The target was a helix-turn-helix domain protein.

Target sequence: MAMGVHPLNKDKFYKAMNLYISGQVSQVKAAKIAGCSKPTFLKYANKIYGGEELPDNLWGKKND

Starting antibody Fv, numbered sequentially along each chain: VH: QVQLVQSGAEVKKPGSSVKVSCKASGGNLKNNAASWVRQAPGQGLEWMGGIFKPLGVENYAQKFQGRVTITADESTSTAYMELSSLRSEDTAVYYCARWRIVTQPLGFWGQGTLVTVSS VL: DIQMTQSPSSLSASVGDRVTITCRASQSTDEPPNWYQQKPGKAPKLLIYAATTLQSGVPSRFSGSGSGTDFTLTISSLQPEDFATYYCQQSPGLRLTFGQGTKVEIK

Here is the predicted structure of the unmutated complex.
């Protein structure tokens, strides 16, 4: 029983990460765009940077 | 343990191009992301640009926009930096560098590649 | 882009001295800077990231501090192997800015 309390929006998260990686926004602003805390943004950004595919349950259902 | 190994020194004439390679080894590097930083003799570090292929991000310092192209080949774990229209002022050591993770930027550095531009 | 200004540009100190190097960002940012050491003929080496966190394997005589626009690298007791040039660096994402460097010479 695990992970149903923090769905993120996939499109917003990848938009935020793209803006951050390209240097257009700070980490704090990217987290705000992603709709999560800065520690949460960095945790998943680090996993994507390392080449991990994030699990689908992180995003909830499609179009969340 | 990741090591970044760069191609050897080059001597170039003004107006030509140089392409420096940077191969990652000794680790599991699934994504190619690279930053390129140069250092002219006796000078400081100067960022040239970087890429992060999984998101299609390319970012170049304004000074080098139009002359620098940074690419990566994930299958060989090798990044490349090509600088065109070389001038004597481009004589420098060229470093590739890579973030270990987003919160540890430039934790891996190559050994540097001396590019000398002379007539 | 943010400008990073280091001071001093160079200094001479004796073994055992406390050395302080400062770095000023041209505007406040929520991304704390990193510090690098570079010895002649070698690639830079990450010492401190996120303003205060020591990279693994870095001696505890190195420390970082500061906030806002003003940041400091301190070497509490200078050793002969600390002869090097030190750089601060700021990055939003892949866009990096380095300070001009501070050369530390042993007297």
């Amino acid at each position: 029983m695990a992970m149903g309390v923090h769905p993120l929006n996939k499109d917003k998260f990848y938009k935020a990460m793209n803006l951050y990686i390209s240097g257009q926004v700070s980490q704090v602003k990217a987290a705000k765009i992603a709709g999560c805390s800065k520690p949460t943004f960095l945790k998943y950004a680090n996993k994507i940077y390392g080449g991990e595919e994030l699990p689908d349950n992180l995003w909830g259902k499609k179009n969340d | 343990q990741v090591q970044l190994v760069q191609s050897g020194a080059e001597v170039k004439k003004p107006g030509s191009s140089v392409k420096v390679s940077c191969k990652a080894s000794g680790g599991n590097l699934k994504n190619n992301a690279a930053s390129w930083v140069r250092q002219a003799p006796g000078q400081g570090l100067e960022w040239m640009g970087g890429i992060f292929k999984p998101l299609g991000v390319e970012n170049y310092a304004q000074k080098f926009q139009g002359r620098v192209t940074i690419t990566a080949d994930e299958s060989t774990s090798t990044a490349y930096m090509e600088l065109s229209s070389l001038r004597s002022e481009d004589t420098a050591v060229y470093y590739c560098a890579r973030w270990r993770i987003v919160t540890q930027p430039l934790g891996f550095w190559g050994q540097g590649t001396l590019v000398t531009v002379s007539s | 882009d943010i400008q990073m200004t280091q001071s001093p540009s160079s200094l001479s100190a004796s073994v055992g001295d406390r050395v302080t190097i400062t770095c000023r960002a041209s505007q406040s940012t929520d991304e704390p800077p990193n510090w690098y050491q570079q010895k002649p003929g070698k690639a830079p080496k990450l010492l401190i990231y996120a303003a205060t966190t020591l990279q693994s394997g870095v001696p505890s005589r190195f420390s970082g501090s500061g906030s806002g626009t003003d940041f400091t690298l301190t070497i509490s007791s200078l050793q002969p192997e600390d002869f090097a040039t030190y750089y601060c660096q700021q990055s939003p994402g892949l866009r990096l800015t380095f300070g001009q460097g501070t050369k530390v010479e042993i007297k």

All structures and binding effects here are computed predictions, not measurements, and may be mistaken.

Round 1 put aspartate in place of light-chain Glu31, a CDR-L1 residue that lay against target Gln27 and hydrogen-bonded to its backbone. Predicted stability was essentially unchanged, so the starting design remained the baseline. The shorter acid kept those contacts, added a further bond to Gln27 and touched target Ser26, suggesting that either length suited this polar edge.

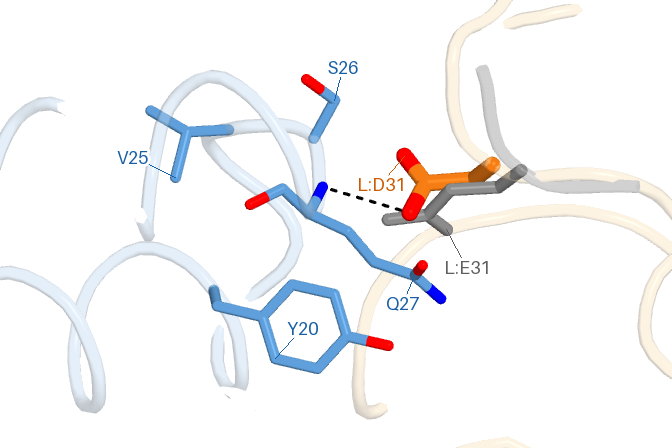
Aspartate (orange) in place of light-chain Glu31 (gray), with target Ser26 and Gln27 (blue). Throughout, dashed lines are the polar contacts of just the one model drawn; a bond that most other predictions lack is treated as absent in the text.

Round 2 tried proline in place of heavy-chain Asn32, which sat in CDR-H1 without steady target contact. The variant was about as likely to bind, by the model, and was not kept. Proline also stayed clear of the target, and the loop apparently tolerated its rigidity.

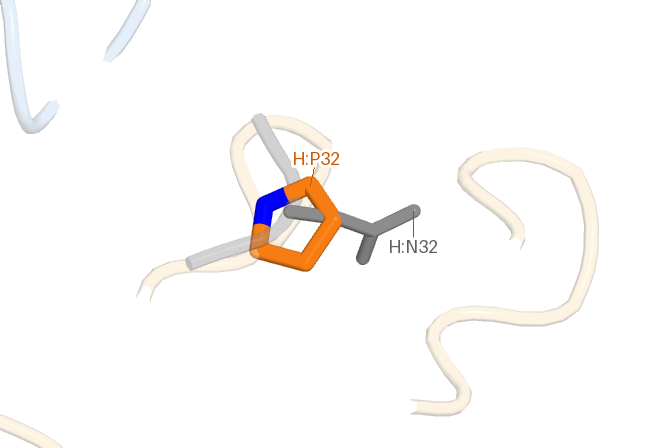
Proline in place of heavy-chain Asn32, with no target residue close enough to show.

Round 3 combined arginine in place of heavy-chain Lys30, tyrosine in place of heavy-chain Thr103 and proline in place of light-chain Gly93. Lys30 had no steady contact, Thr103 rested on target Leu42, and Gly93 grazed target Tyr20, Ile21 and Gly23. Predicted binding held level, and the baseline stood. Tyr103 hydrogen-bonded to target Gln27 and Pro93 pressed against target Tyr20 and Ile21, but lost contacts with target Met17 and Tyr49 may have offset these gains.

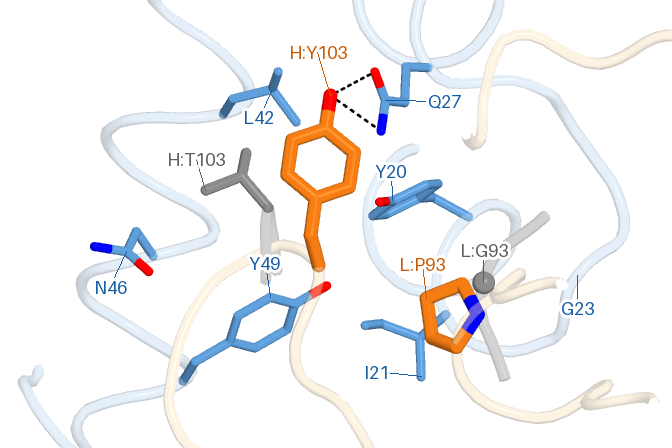
Proline in place of light-chain Gly93 and tyrosine in place of heavy-chain Thr103, with target Tyr20, Ile21, Gln27 and Leu42.

In round 4, leucine stood in place of light-chain Arg95, a CDR-L3 residue that only brushed target Gly23. The substitution was predicted to stabilize the complex and entered the baseline. Leucine settled against Gly23. Glycine leaves its backbone exposed, and a nonpolar side chain probably covered that surface more readily than a long, charged one.

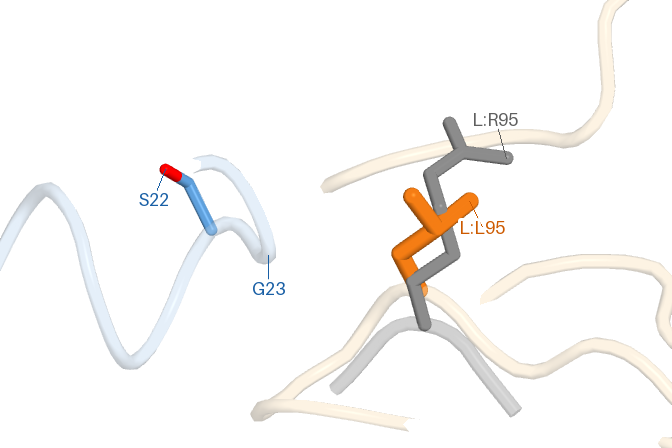
Leucine in place of light-chain Arg95, with target Ser22 and Gly23.

Round 5 introduced leucine in place of heavy-chain Phe52, methionine in place of light-chain Pro92 and glutamate in place of light-chain Gly93. Phe52, in CDR-H2, lay against target Met17, Ile21 and Tyr49. Pro92 covered target Tyr20, Gly23 and Val25, while Gly93 made only glancing contact. The result was a far poorer predicted binder and was discarded. It could not be placed reliably on the target, so no contacts were available to explain the loss.

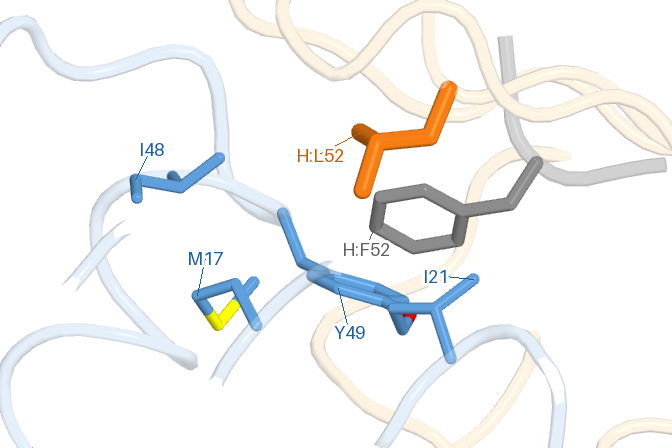
Leucine in place of heavy-chain Phe52, with target Met17, Ile21, Ile48 and Tyr49.

Round 6 tested threonine in place of heavy-chain Val102. This CDR-H3 valine nestled among target Tyr20, Ala45, Asn46 and Tyr49, with its backbone hydrogen-bonded to Asn46. The substitution was predicted to destabilize the complex severely and was rejected. Threonine contacted only Asn46, though it formed a hydrogen bond there. Because the two side chains are nearly the same shape, the likely cause was a hydroxyl entering a largely nonpolar pocket.

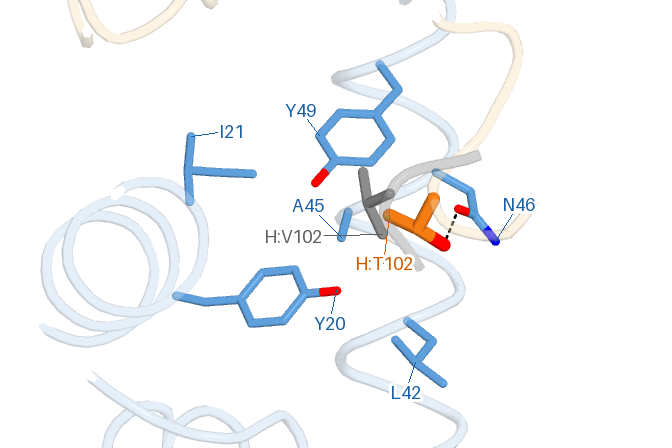
Threonine in place of heavy-chain Val102, with target Tyr20, Ala45, Asn46 and Tyr49.

Round 7 brought isoleucine in place of heavy-chain Phe52, asparagine in place of heavy-chain Thr103 and glycine in place of light-chain Asp30. The old residues touched the target's Met17–Ile21–Tyr49 patch, Leu42 and Val28, respectively. By the model, this variant was much less likely to bind, and it was dropped. Ile52 no longer reached Met17, Asn103 traded Leu42 for a bond to target Gln27, and Gly30 lost contact. Reduced nonpolar packing was a plausible cause, though no substitution was isolated.

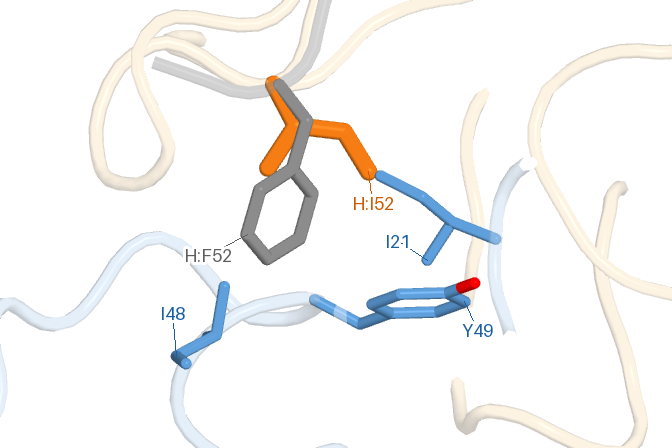
Isoleucine in place of heavy-chain Phe52, with target Ile21, Ile48 and Tyr49 and the old binder overlaid on the new pose.

Round 8 placed tyrosine at heavy-chain position 29 in CDR-H1, where leucine had skimmed target Tyr49. This gave a poorer predicted binder, which was set aside. The ring found no steady partner, and light-chain Glu31 and Pro92 lost contacts. The extra bulk may have disturbed the loop, but the contacts offered no direct explanation.

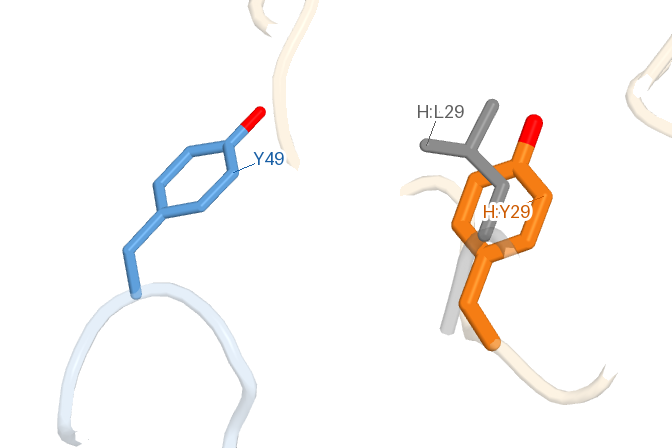
Tyrosine in place of heavy-chain Leu29, with target Tyr49.

Round 9 used tryptophan in place of both heavy-chain Leu29 and Arg100, and leucine in place of heavy-chain Val102. The first two grazed target Tyr49, while Val102 occupied the pocket beside it. Together the substitutions were predicted to destabilize the complex, and none was kept. Neither tryptophan engaged the target. Leu102 kept the backbone bond to target Asn46 and reached target Ile21, but heavy-chain Trp99 lost Ile21, perhaps through crowding.

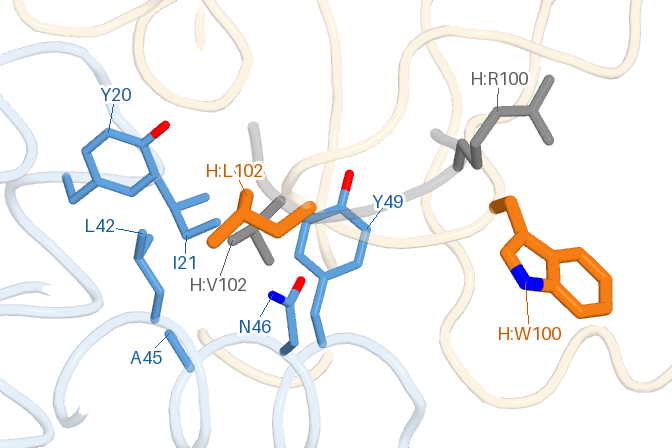
Leucine in place of heavy-chain Val102 and tryptophan in place of heavy-chain Arg100, with target Tyr20, Ile21, Asn46 and Tyr49.

Round 10 altered the light chain, with glycine in place of Glu31, proline in place of Gly93 and glutamate in place of Leu95. Glu31 hydrogen-bonded to target Tyr20 and Gln27, Gly93 brushed target Tyr20 and Ile21, and Leu95 covered target Gly23. Binding became far less likely in the model, so the baseline held. Pro93 packed as in round 3, but Gly31 lost its contacts and Glu95 merely grazed target Ser22. Either loss could have contributed.

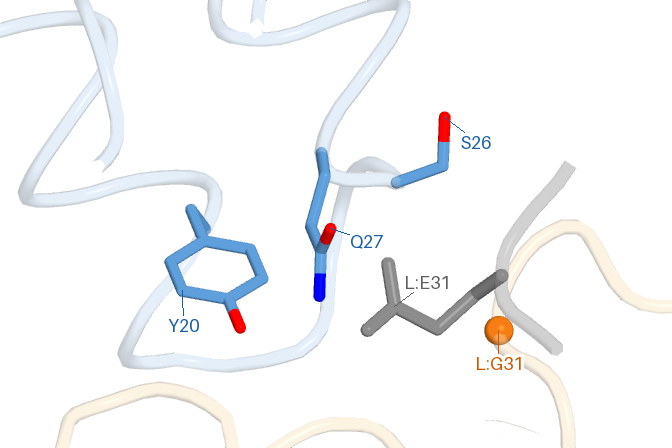
Glycine in place of light-chain Glu31, with target Tyr20, Ser26 and Gln27.

Round 11 put tyrosine in place of heavy-chain Asn59, which hydrogen-bonded from CDR-H2 to the backbone of target Ser22. The variant was a poorer predicted binder and went no further. The ring lay on target Ile21 and Ser22, but the bond vanished and heavy-chain Val57 lost both residues. Tyrosine seemingly displaced existing packing.

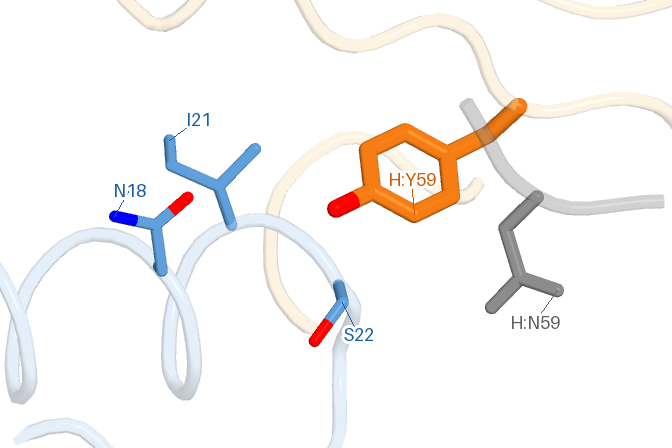
Tyrosine in place of heavy-chain Asn59, with target Asn18, Ile21 and Ser22.

Round 12 examined histidine in place of heavy-chain Asn31, a CDR-H1 residue that touched target Tyr49 and hydrogen-bonded to its backbone. Predicted stability fell, and asparagine was retained. Histidine still touched Tyr49 but made no bond, probably because its ring could not reproduce the amide's geometry.

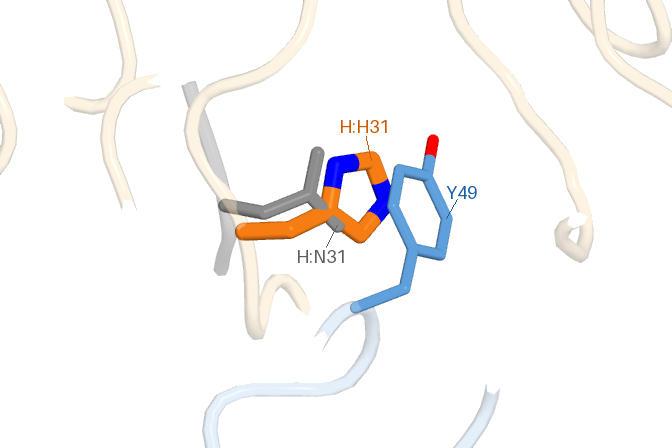
Histidine in place of heavy-chain Asn31, with target Tyr49.

In round 13, asparagine stood in place of heavy-chain Val57, which rested on target Ile21 and Ser22. The model made this variant much less likely to bind, and it was rejected. Asn57 touched only Ile21, and heavy-chain Asn59 lost its bond to Ser22. A polar amide was presumably a poor partner for isoleucine's hydrocarbon surface.

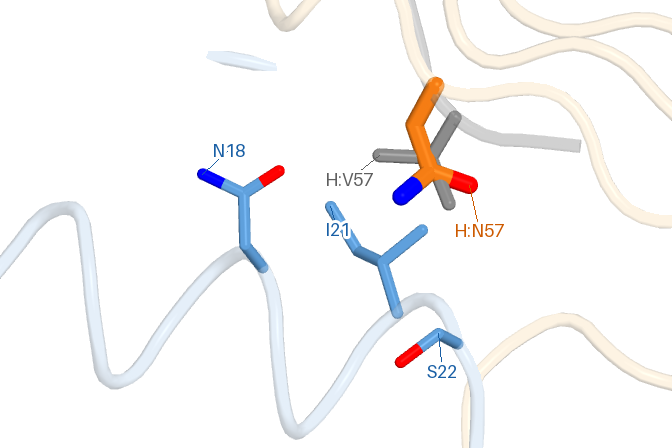
Asparagine in place of heavy-chain Val57, with target Asn18, Ile21 and Ser22.

Round 14 tried asparagine in place of heavy-chain Arg100, in CDR-H3 at the fringe of target Tyr49. The substitution was predicted to be roughly neutral and was not adopted. Asparagine made equally faint contact, suggesting that arginine's charge contributed little.

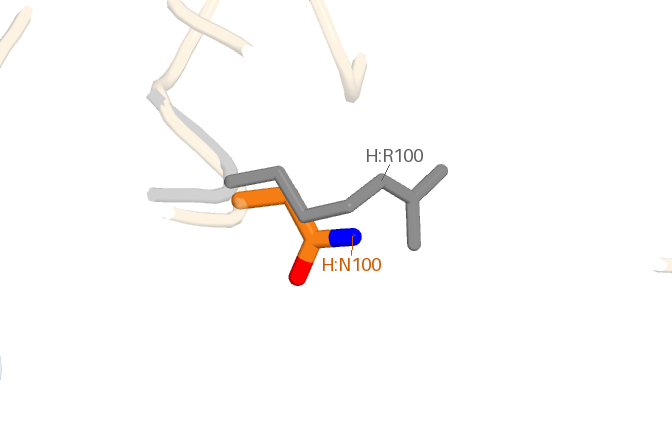
Asparagine in place of heavy-chain Arg100, with no target residue close enough to show.

Round 15 combined phenylalanine in place of heavy-chain Val102, tyrosine in place of light-chain Glu31 and glutamate in place of light-chain Gly93. Val102 filled its pocket, Glu31 bonded to target Tyr20 and Gln27, and Gly93 skimmed target Tyr20 and Ile21. The set was predicted to destabilize the complex greatly and was discarded. Phe102 reached target Phe41 and Leu42 but lost Tyr49 and the backbone bond to Asn46. Tyr31 left Gln27 for the backbone of target Tyr20 and Val25, while Glu93 made little contact. The larger side chains may have forced a poorer fit.

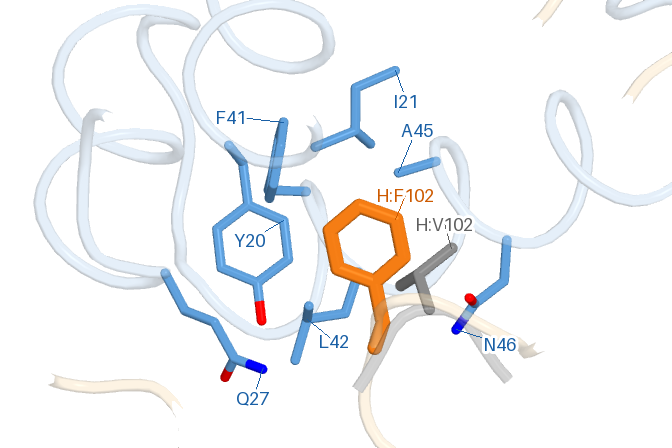
Phenylalanine in place of heavy-chain Val102, with target Tyr20, Phe41, Leu42, Ala45 and Asn46.

Round 16 introduced aspartate in place of heavy-chain Pro105, a CDR-H3 residue with no steady target contact. The variant was a better predicted binder and became the baseline. Asp105 also stayed off the target, but heavy-chain Arg98 now bonded to target Tyr49 and heavy-chain Asn59 to the backbone of target Ile21, while some nonpolar contacts disappeared. The benefit was probably indirect, perhaps from a reshaped loop.

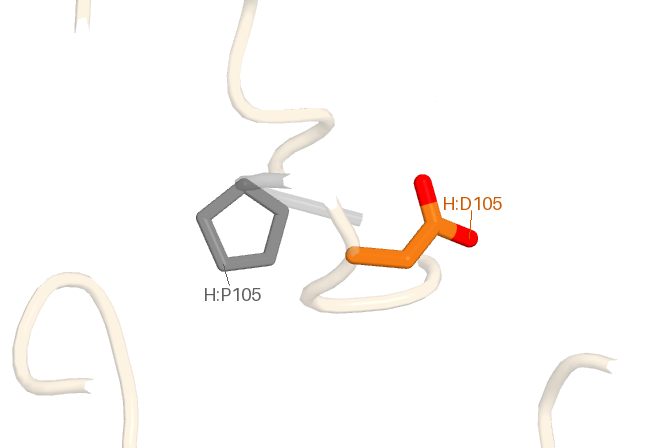
Aspartate in place of heavy-chain Pro105, with no target residue close enough to show.

Round 17 brought isoleucine in place of heavy-chain Val57, tyrosine in place of heavy-chain Arg100 and aspartate in place of light-chain Glu31. Val57 lay on target Ile21 and Ser22, Arg100 grazed target Tyr49, and Glu31 touched target Ser26 and bonded to the Gln27 backbone. The combination was predicted to stabilize the complex and was carried forward. Ile57 spanned target Asn18 and Ile21, while Tyr100 packed against target Asn46 and Tyr49 and hydrogen-bonded to Asn46. Asp31 preserved the old contacts and had been neutral alone, so the heavy-chain substitutions were the likelier contributors, though they could not be separated.

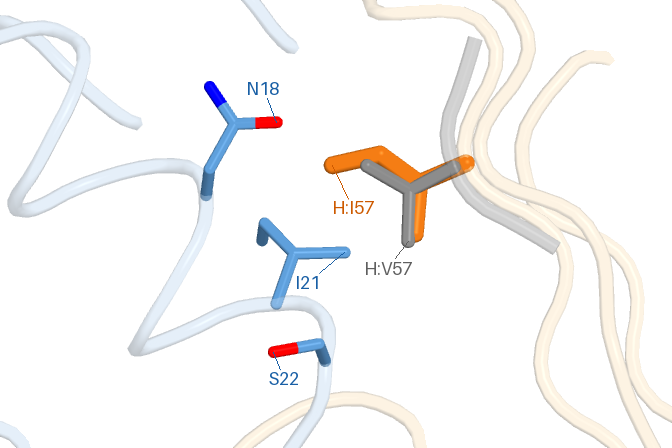
Isoleucine in place of heavy-chain Val57, with target Asn18, Ile21 and Ser22.

This design was the best overall and a far better predicted binder than the start. It carried heavy-chain Ile57, Tyr100 and Asp105, and light-chain Asp31 and Leu95.

Final sequence: VH: QVQLVQSGAEVKKPGSSVKVSCKASGGNLKNNAASWVRQAPGQGLEWMGGIFKPLGIENYAQKFQGRVTITADESTSTAYMELSSLRSEDTAVYYCARWYIVTQDLGFWGQGTLVTVSS VL: DIQMTQSPSSLSASVGDRVTITCRASQSTDDPPNWYQQKPGKAPKLLIYAATTLQSGVPSRFSGSGSGTDFTLTISSLQPEDFATYYCQQSPGLLLTFGQGTKVEIK

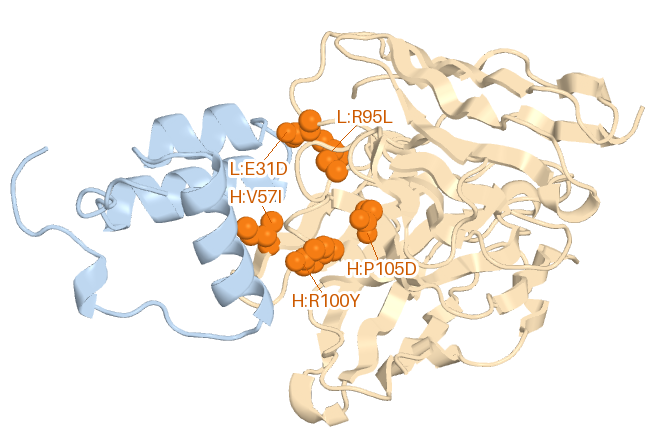
The final complex, with the target pale blue, the binder pale orange and the substituted side chains as orange spheres.

The predictions favored nonpolar cover for the target's helical face around Met17, Tyr20, Ile21 and Tyr49. Heavy-chain Phe52, Leu55 and a branched hydrophobe at 57 supplied part of it, and CDR-H3 supplied more. Compact hydrocarbon side chains suited the pocket by target Ala45, held first by heavy-chain Val102 and finally by Ile101. Heavy-chain Tyr100 added both a ring and a hydrogen bond beside target Asn46, while light-chain Leu95 covered target Gly23.

Around this core, the predictions favored small amides at heavy-chain 31 and 59, an acid at light-chain 31 facing target Ser26 and Gln27, and aspartate in place of the noncontacting heavy-chain Pro105. They disfavored polar side chains at heavy-chain 57 and 102, and rings at heavy-chain 29, 31 and 59. Smaller residues at heavy-chain 52 and larger ones at 102 also accompanied poorer predicted binding, though only in combination with other substitutions.